The helical site on this ArpU-family phage transcriptional regulator from Sharpea poses a mixed chemical problem. Leucine, alanine and aromatic side chains lie among glutamates, glutamines and a histidine, so a binder has to cover nonpolar surface without leaving buried polar groups unpaired. The binder here is a 121-residue nanobody. All structures and binding effects described are computed predictions, not experimental measurements.

Target sequence: MNEKQEIIRIIKQYHQAINYLHYESLCYIPATTHLIKDGPRSQGCYMSHQLEKKMRAERCIQVIEEAKNHIGEEFYFIIEQDFIKHSDKYWYLEYYSKATYYRKKKAAMQAFLAYMSLFLEFYDE

Starting nanobody sequence: EVQLLESGGGEVQPGGSLRLSCAASGFISSLDMLSWYRQAPGKQREWVSTILRSGRIFYAESVKGRFTISRDNAKNTLYLQMSSLRAEDTAVYYCAAIRIIDGSWIGRNYWGQGTLVTVKP

The predicted pose of the binder on its target:
């Protein structure tokens, strides 16, 4: 898997985490509706599973947003524009020459992947 | 609390070599990520190299083949061996570390104060 494809995979998880937490904040899960059929074991399993999913989503977001402090604001800005926001293909022309942009993008991608490699063992098992 | 202190900076001619050291006040083996960064005058801080606790190593494209990161747990020290130095390598070099907080994927960050490397034209 090349560097670009790896970053796309990581950011997909980031967007999924954001969407999960947004959905949870807008929706309520009625405990009595889900618990009526079965005893405490089913309730404990359901609640434990929901807490685990929320914690994983929160961790994913925190790890990725903390990258800014490790790779620097400029490198993170490039990652954000190219992978997170899906900015216009030529967004960088407001800030860089073409040659400078591609050199900095390569550096930013390598820095981001180095940082994320510490955490990928925990996300993918 | 971990404190990091860089040393080994100085002046060198192009093509020369220099080894930077980063001494840790705690056990360096307890740190999950160790990195070198640099900042040239008037520029933003730039990532250089990283070594993970697992031993996995990463380099910025601009330094691949010229710089070697390593650590010595017995001496409690992170190293950056620099060779084939160029004028554009002139910068203050910083040691940085992350320690993973138990039960979380968020790291606590530690930074050194830097050591100056000057490559004369």
């Amino acid at each position: 898997m090349n560097e670009k494809q790896e970053i796309i995979r990581i950011i997909k998880q980031y967007h999924q985490a954001i969407n999960y937490l947004h959905y949870e904040s807008l929706c309520y899960i009625p405990a009595t509706t889900h618990l009526i059929k079965d005893g405490p074991r089913s309730q404990g399993c359901y609640m434990s599973h929901q807490l685990e999913k929320k914690m994983r989503a929160e961790r994913c977001i925190q790890v990725i947003e903390e990258a800014k402090n490790h790779i620097g604001e400029e490198f993170y800005f490039i990652i954000e524009q190219d992978f997170i926001k899906h900015s216009d293909k030529y967004w960088y022309l407001e800030y860089y020459s073409k040659a400078t942009y591609y050199r900095k993008k390569k550096a930013a991608m390598q820095a981001f992947l180095a940082y994320m490699s510490l955490f990928l063992e925990f996300y993918d098992e | 609390e971990v404190q990091l202190l860089e040393s080994g900076g100085g002046e060198v001619q192009p093509g020369g070599s220099l080894r930077l050291s980063c001494a840790a006040s705690g056990f360096i083996s307890s740190l999950d990520m160790l990195s070198w960064y640099r900042q040239a005058p008037g520029k933003q801080r730039e990532w250089v190299s990283t070594i993970l606790r697992s031993g996995r190593i990463f380099y910025a494209e601009s330094v691949k083949g010229r710089f070697t990161i390593s650590r010595d747990n017995a001496k409690n020290t992170l190293y950056l061996q620099m060779s084939s130095l160029r004028a554009e390598d002139t910068a203050v070099y910083y040691c940085a570390a992350i320690r993973i907080i138990d039960g979380s994927w968020i790291g606590r960050n530690y930074w050194g104060q830097g050591t100056l490397v000057t490559v004369k034209p």

Numbering runs sequentially along each chain and follows no antibody scheme. In the starting model, all three binding loops (CDR1, CDR2 and CDR3) touch the target, as do several framework residues.

## Mutant 1: Asn109His

Asn109, in CDR3, hydrogen-bonds to target Glu66 and His70 and rests against the latter. Histidine in its place is predicted to stabilize the complex and is carried forward. His109 packs against Glu66 without either hydrogen bond, while binder Ile100 gains contact with target Phe122. Better packing may outweigh the lost polar interactions.

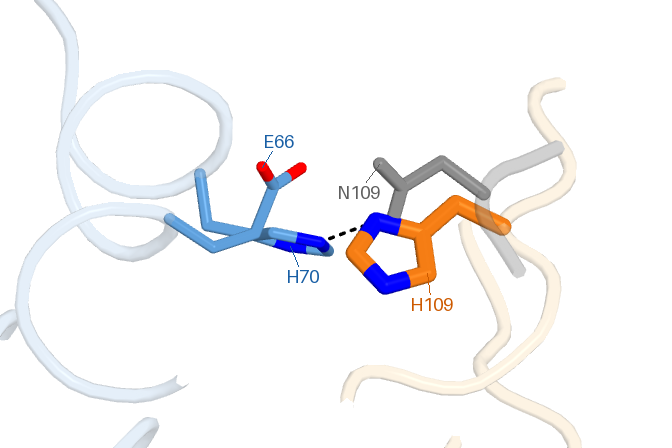
Asn109His is shown with the old side chain in gray, the new one in orange, and target Glu66 and His70 in blue. Only one of the repeated predictions is pictured each time, with dashes for its possible hydrogen bonds; the text counts only contacts that most of the models share.

## Mutant 2: Phe58Arg

Phe58, in CDR2, lies against target Ala114 and Ser117. The prediction for arginine is a strongly destabilized complex, so phenylalanine stays. No reliable binding geometry emerges, possibly because a flexible, charged side chain covers these small residues poorly compared with a flat ring.

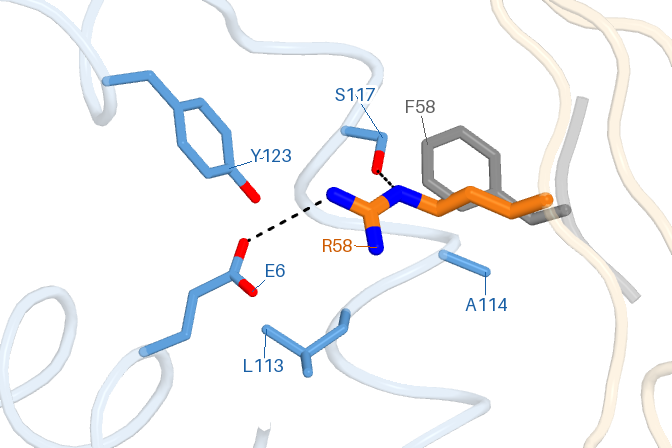
Phe58Arg is shown with target residues including Leu113, Ala114 and Ser117.

## Mutant 3: Met33Thr

Threonine replaces Met33 of CDR1, which contacts target Tyr115 and Leu118. This is predicted to destabilize the complex severely and is discarded. The binder cannot be placed with confidence, but a short, polar side chain probably fails to reach the hydrophobic surface that methionine covers.

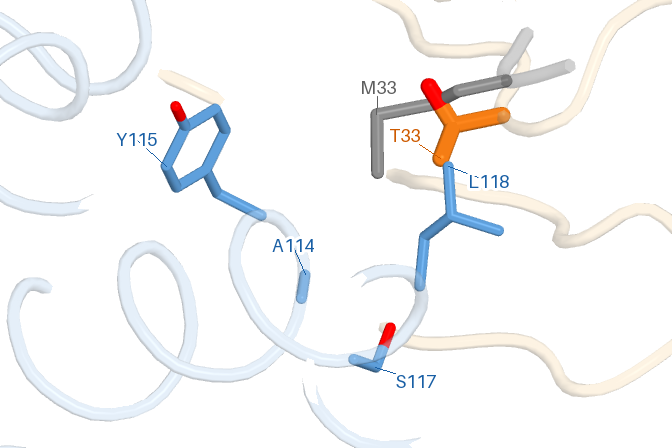
Met33Thr appears beside target Ala114, Tyr115, Ser117 and Leu118.

## Mutant 4: Ile106Leu

In the best design so far, Ile106 of CDR3 touches target Gln62, Val63 and Glu66. Leucine is predicted to stabilize the complex and is kept alongside His109. It touches the same residues, and neighboring binder Trp105 gains a hydrogen bond to Gln62. Moving the side-chain branch may let this stretch of loop settle differently around the tryptophan.

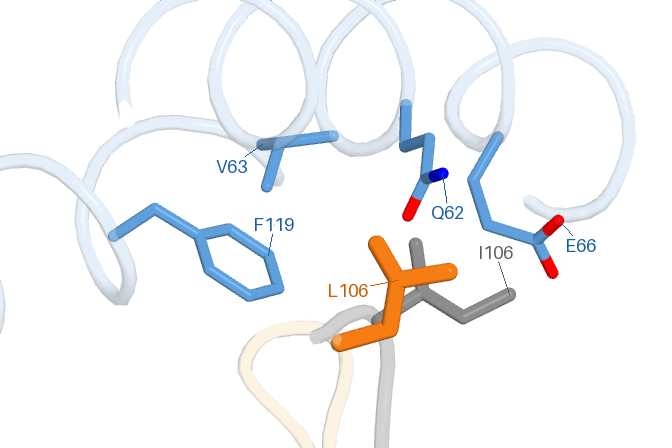
Ile106Leu is shown with target Gln62, Val63, Glu66 and Phe119.

## Mutant 5: Leu106Phe

The new Leu106, seated against target Gln62, Val63 and Glu66, becomes phenylalanine. A large destabilization is predicted, and leucine remains. The model gives no dependable contacts for the ring, which may be too bulky for the space between loop and helix.

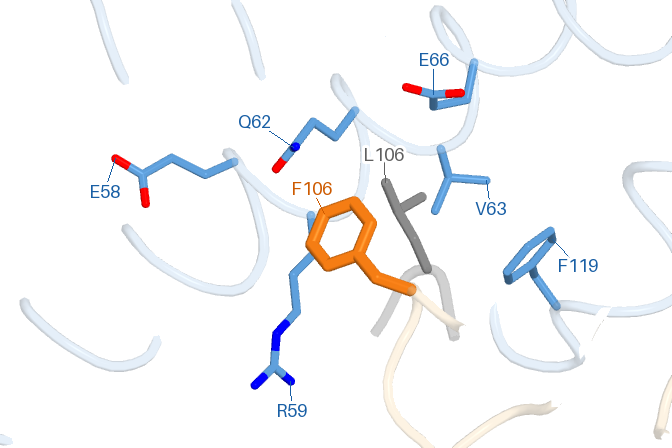
Leu106Phe is shown with target residues including Gln62, Val63 and Glu66.

## Mutant 6: Ser104Met

Ser104, in CDR3, only grazes target Tyr123. Methionine here is predicted to destabilize the complex greatly and is not adopted. The mutant's placement is uncertain, and so marginal a contact does not explain the result. The loop's shape may depend on a small or polar residue.

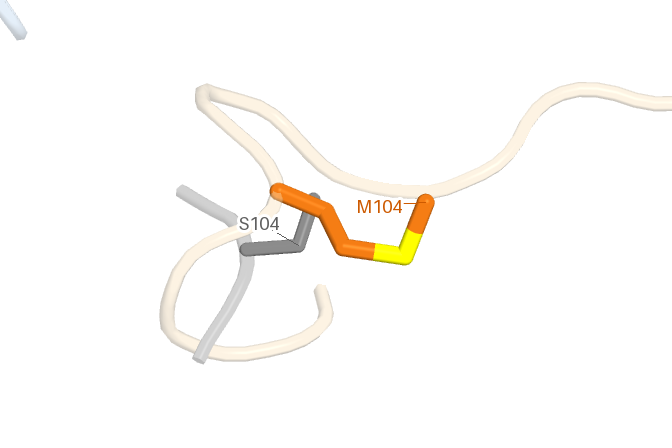
Ser104Met is overlaid on the earlier design's pose, with no target residue near enough to draw.

## Mutant 7: Trp105Thr + Leu106Ile

In CDR3, Trp105 spreads over target Met55, Glu58, Arg59, Gln62 and Tyr123, with a hydrogen bond to Gln62 and a backbone hydrogen bond to Tyr123. Leu106 meets target Gln62, Val63 and Glu66. Together, the substitutions are predicted to stabilize the complex, and both enter the best design so far.

Thr105 keeps both hydrogen bonds and the packing against Arg59 and Gln62, and Ile106 keeps leucine's partners. Binder His109 loses the packing and hydrogen bond it had regained with target His70. The indole's broad coverage appears dispensable, although neither substitution can be credited alone.

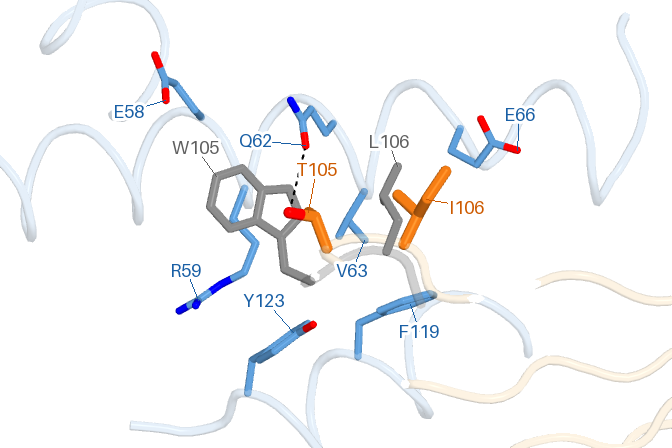
Trp105Thr + Leu106Ile is shown with target residues including Arg59, Gln62, Val63, Glu66 and Tyr123.

## Mutant 8: Ile100Leu

Ile100, in CDR3, sits against a hydrophobic cluster of target Leu118, Phe119 and Phe122. Its isomer leucine is predicted to destabilize the complex and is dropped. Leu100 reaches only Leu118. In CDR2, Leu52 loses contact with target Leu118, Ser54 loses a hydrogen bond to target Glu121, and Arg56 loses a salt bridge to that glutamate. Isoleucine's shape seems to fit the cluster in a way that also helps position CDR2.

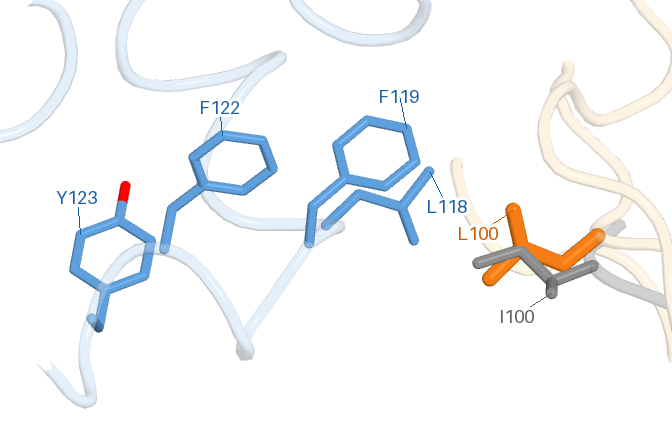
Ile100Leu appears beside target Leu118, Phe119, Phe122 and Tyr123.

## Mutant 9: Ser104Val

Binder Ser104 now makes a backbone hydrogen bond to target Tyr123. With valine, the complex is predicted to be much less stable, so serine is retained. No trustworthy arrangement is found. A backbone bond alone does not explain the preference, but valine and methionine are both larger and less polar than serine and may disturb the loop.

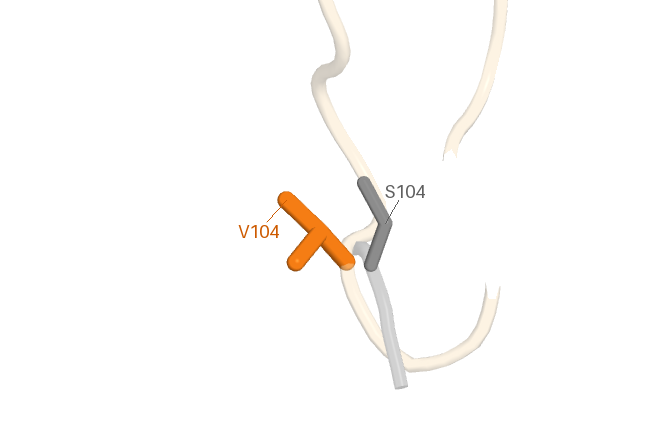
Ser104Val is shown with no target residue close enough to draw.

## Mutant 10: Leu52Tyr

Leu52, in CDR2, leans on target Ser117 and Leu118. Tyrosine is predicted to destabilize the complex sharply and is set aside. Its contacts cannot be assigned reliably, though the long phenol side chain may crowd the target helix.

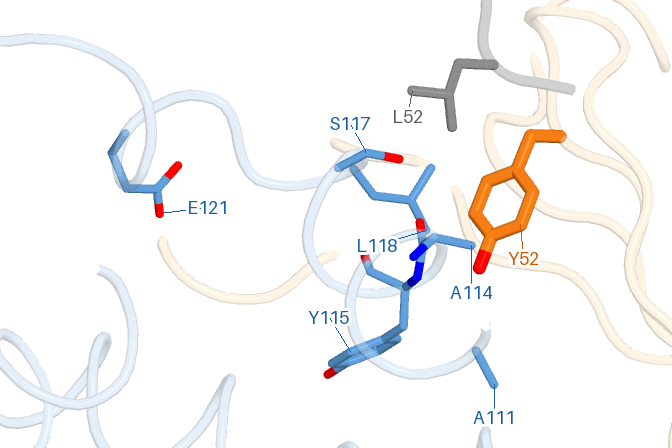
Leu52Tyr is shown with target residues including Ser117, Leu118 and Glu121.

## Mutant 11: Ile100Val

Valine keeps the branching of binder Ile100 but shortens the side chain that meets target Leu118, Phe119 and Phe122. The predicted destabilization is large, and isoleucine stays. The binding mode is unresolved. Taken with the leucine result, this suggests that the cluster calls for both isoleucine's reach and its branching.

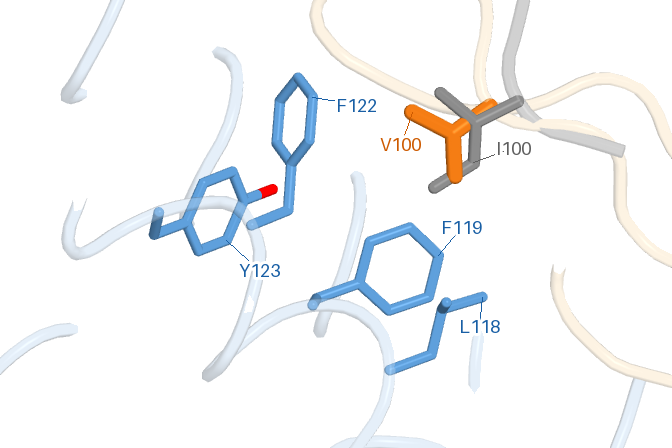
Ile100Val is shown with target Leu118, Phe119, Phe122 and Tyr123.

## Mutant 12: Ile98Asn + Ile106Leu

Within CDR3, Ile98 contacts target His70 and Leu118, and Ile106 contacts target Gln62, Val63 and Glu66. The pair of substitutions is predicted to destabilize the complex strongly, and neither is kept.

The binder shifts, leaving Asn98 scarcely in contact with His70 and Leu106 against target Glu66 and Phe119. Framework Tyr37 loses its hydrogen bond to His70, and both CDR2 links to target Glu121 break. A polar amide on nonpolar surface is the likelier cause, since Leu106 was favorable next to Trp105, but the effects are not separated here.

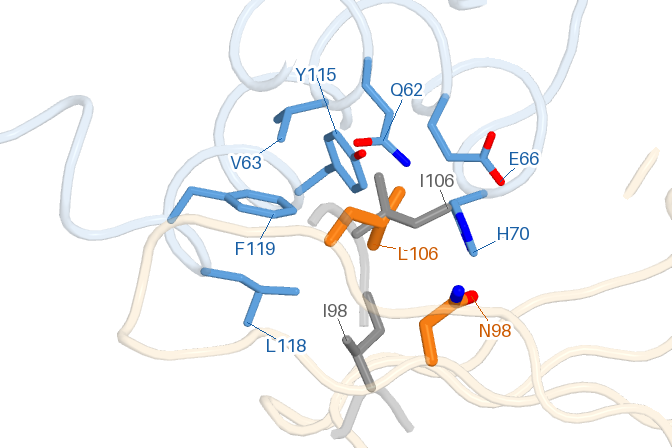
Ile98Asn + Ile106Leu is shown with target residues including Glu66, His70, Leu118 and Phe119.

## Mutant 13: Thr105Ile

Binder Thr105 lies against target Arg59 and Gln62, hydrogen-bonds to Gln62 and makes a backbone hydrogen bond to target Tyr123. Isoleucine is predicted to stabilize the complex and is carried forward. It preserves the packing and the backbone bond but gives up the bond to Gln62.

In the framework, Tyr37, Glu46 and Glu61 gain contacts with target Ile71, Phe75 and Lys106, respectively, while Tyr37 loses a hydrogen bond to target His70. A compact hydrophobic residue may suit the aliphatic stems of Arg59 and Gln62.

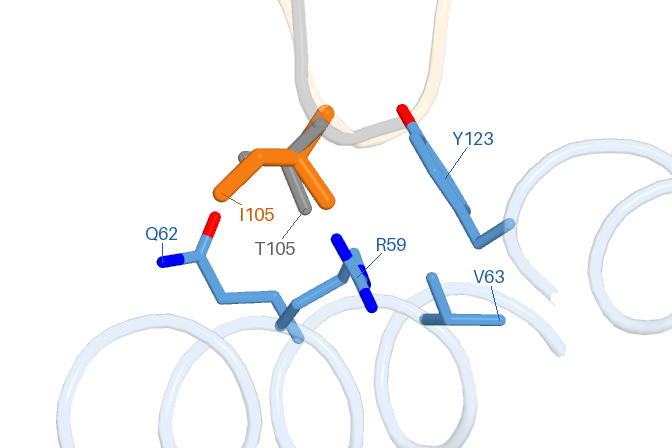
Thr105Ile appears beside target Arg59, Gln62, Val63 and Tyr123.

## Mutant 14: Ile98Phe

In the best design so far, Ile98 nestles among target His70, Tyr115, Leu118 and Phe119. Phenylalanine is predicted to destabilize the complex heavily and is rejected. The model settles on no convincing orientation. Hydrophobicity alone seems insufficient, as a rigid ring probably overfills this space.

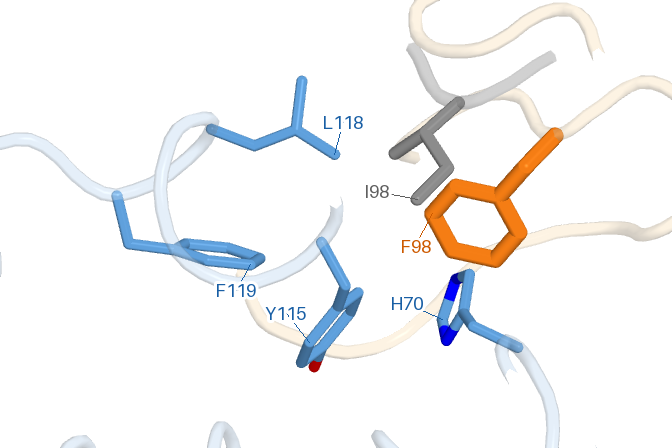
Ile98Phe is shown with target His70, Tyr115, Leu118 and Phe119.

## Mutant 15: Phe58Leu

Leucine replaces binder Phe58, which covers target Ala114 and Ser117. The complex is predicted to be greatly destabilized, so phenylalanine is kept. Leu58 touches only Ala114, and binder Ile98 loses contact with target Phe119. Since arginine also fares poorly, the broad aromatic face is probably what matters.

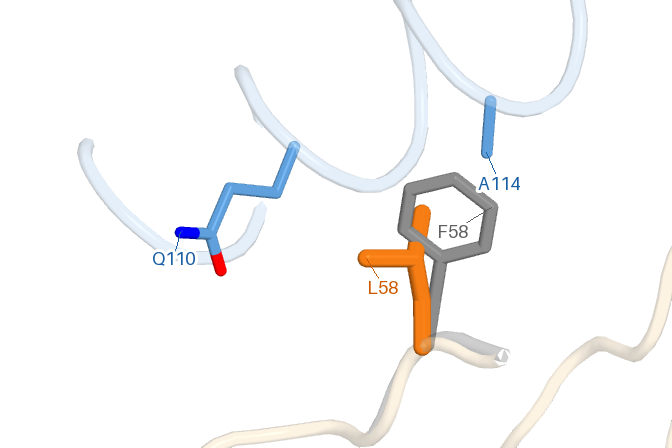
Phe58Leu is shown with target Gln110 and Ala114, with the previous binder overlaid on the new pose.

## The final design and what the predictions favor

The best design overall is mutant 13, which differs from the start by Trp105Ile + Asn109His. It is predicted to form a far more stable complex than the starting nanobody, and its interface is modelled with confidence.

Final sequence: EVQLLESGGGEVQPGGSLRLSCAASGFISSLDMLSWYRQAPGKQREWVSTILRSGRIFYAESVKGRFTISRDNAKNTLYLQMSSLRAEDTAVYYCAAIRIIDGSIIGRHYWGQGTLVTVKP

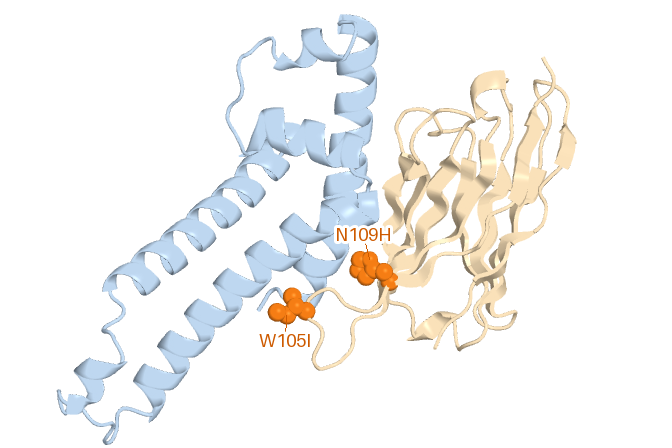
The final complex is shown with the target in pale blue, the binder in pale orange, and the Trp105Ile and Asn109His side chains as orange spheres.

The predictions favor closely fitted nonpolar side chains over the target surface from Ala114 to Phe122. The binder supplies a long Met33, an aliphatic Leu52, an aromatic Phe58, and isoleucines at 98 and 100. Against target Arg59 to Glu66, they favor isoleucine at binder position 105 and isoleucine or, at least beside Trp105, leucine at 106. Histidine is preferred to asparagine at binder position 109, where it finally touches target Glu66 and hydrogen-bonds to His70.

Binder Ser54 and Arg56 pair with target Glu121, while framework Tyr37 meets target His70 and framework Trp47 and Glu61 meet target Gln110. These binder positions are not varied, so their importance is inferred from contacts alone.

The predictions disfavor aromatic bulk at binder positions 52, 98 and 106, polar or charged replacements at 33, 58 and 98, and larger nonpolar residues at 104. Even conservative substitutions at 58 and 100 are expected to weaken binding, which suggests that this target selects for side-chain shape as well as hydrophobicity.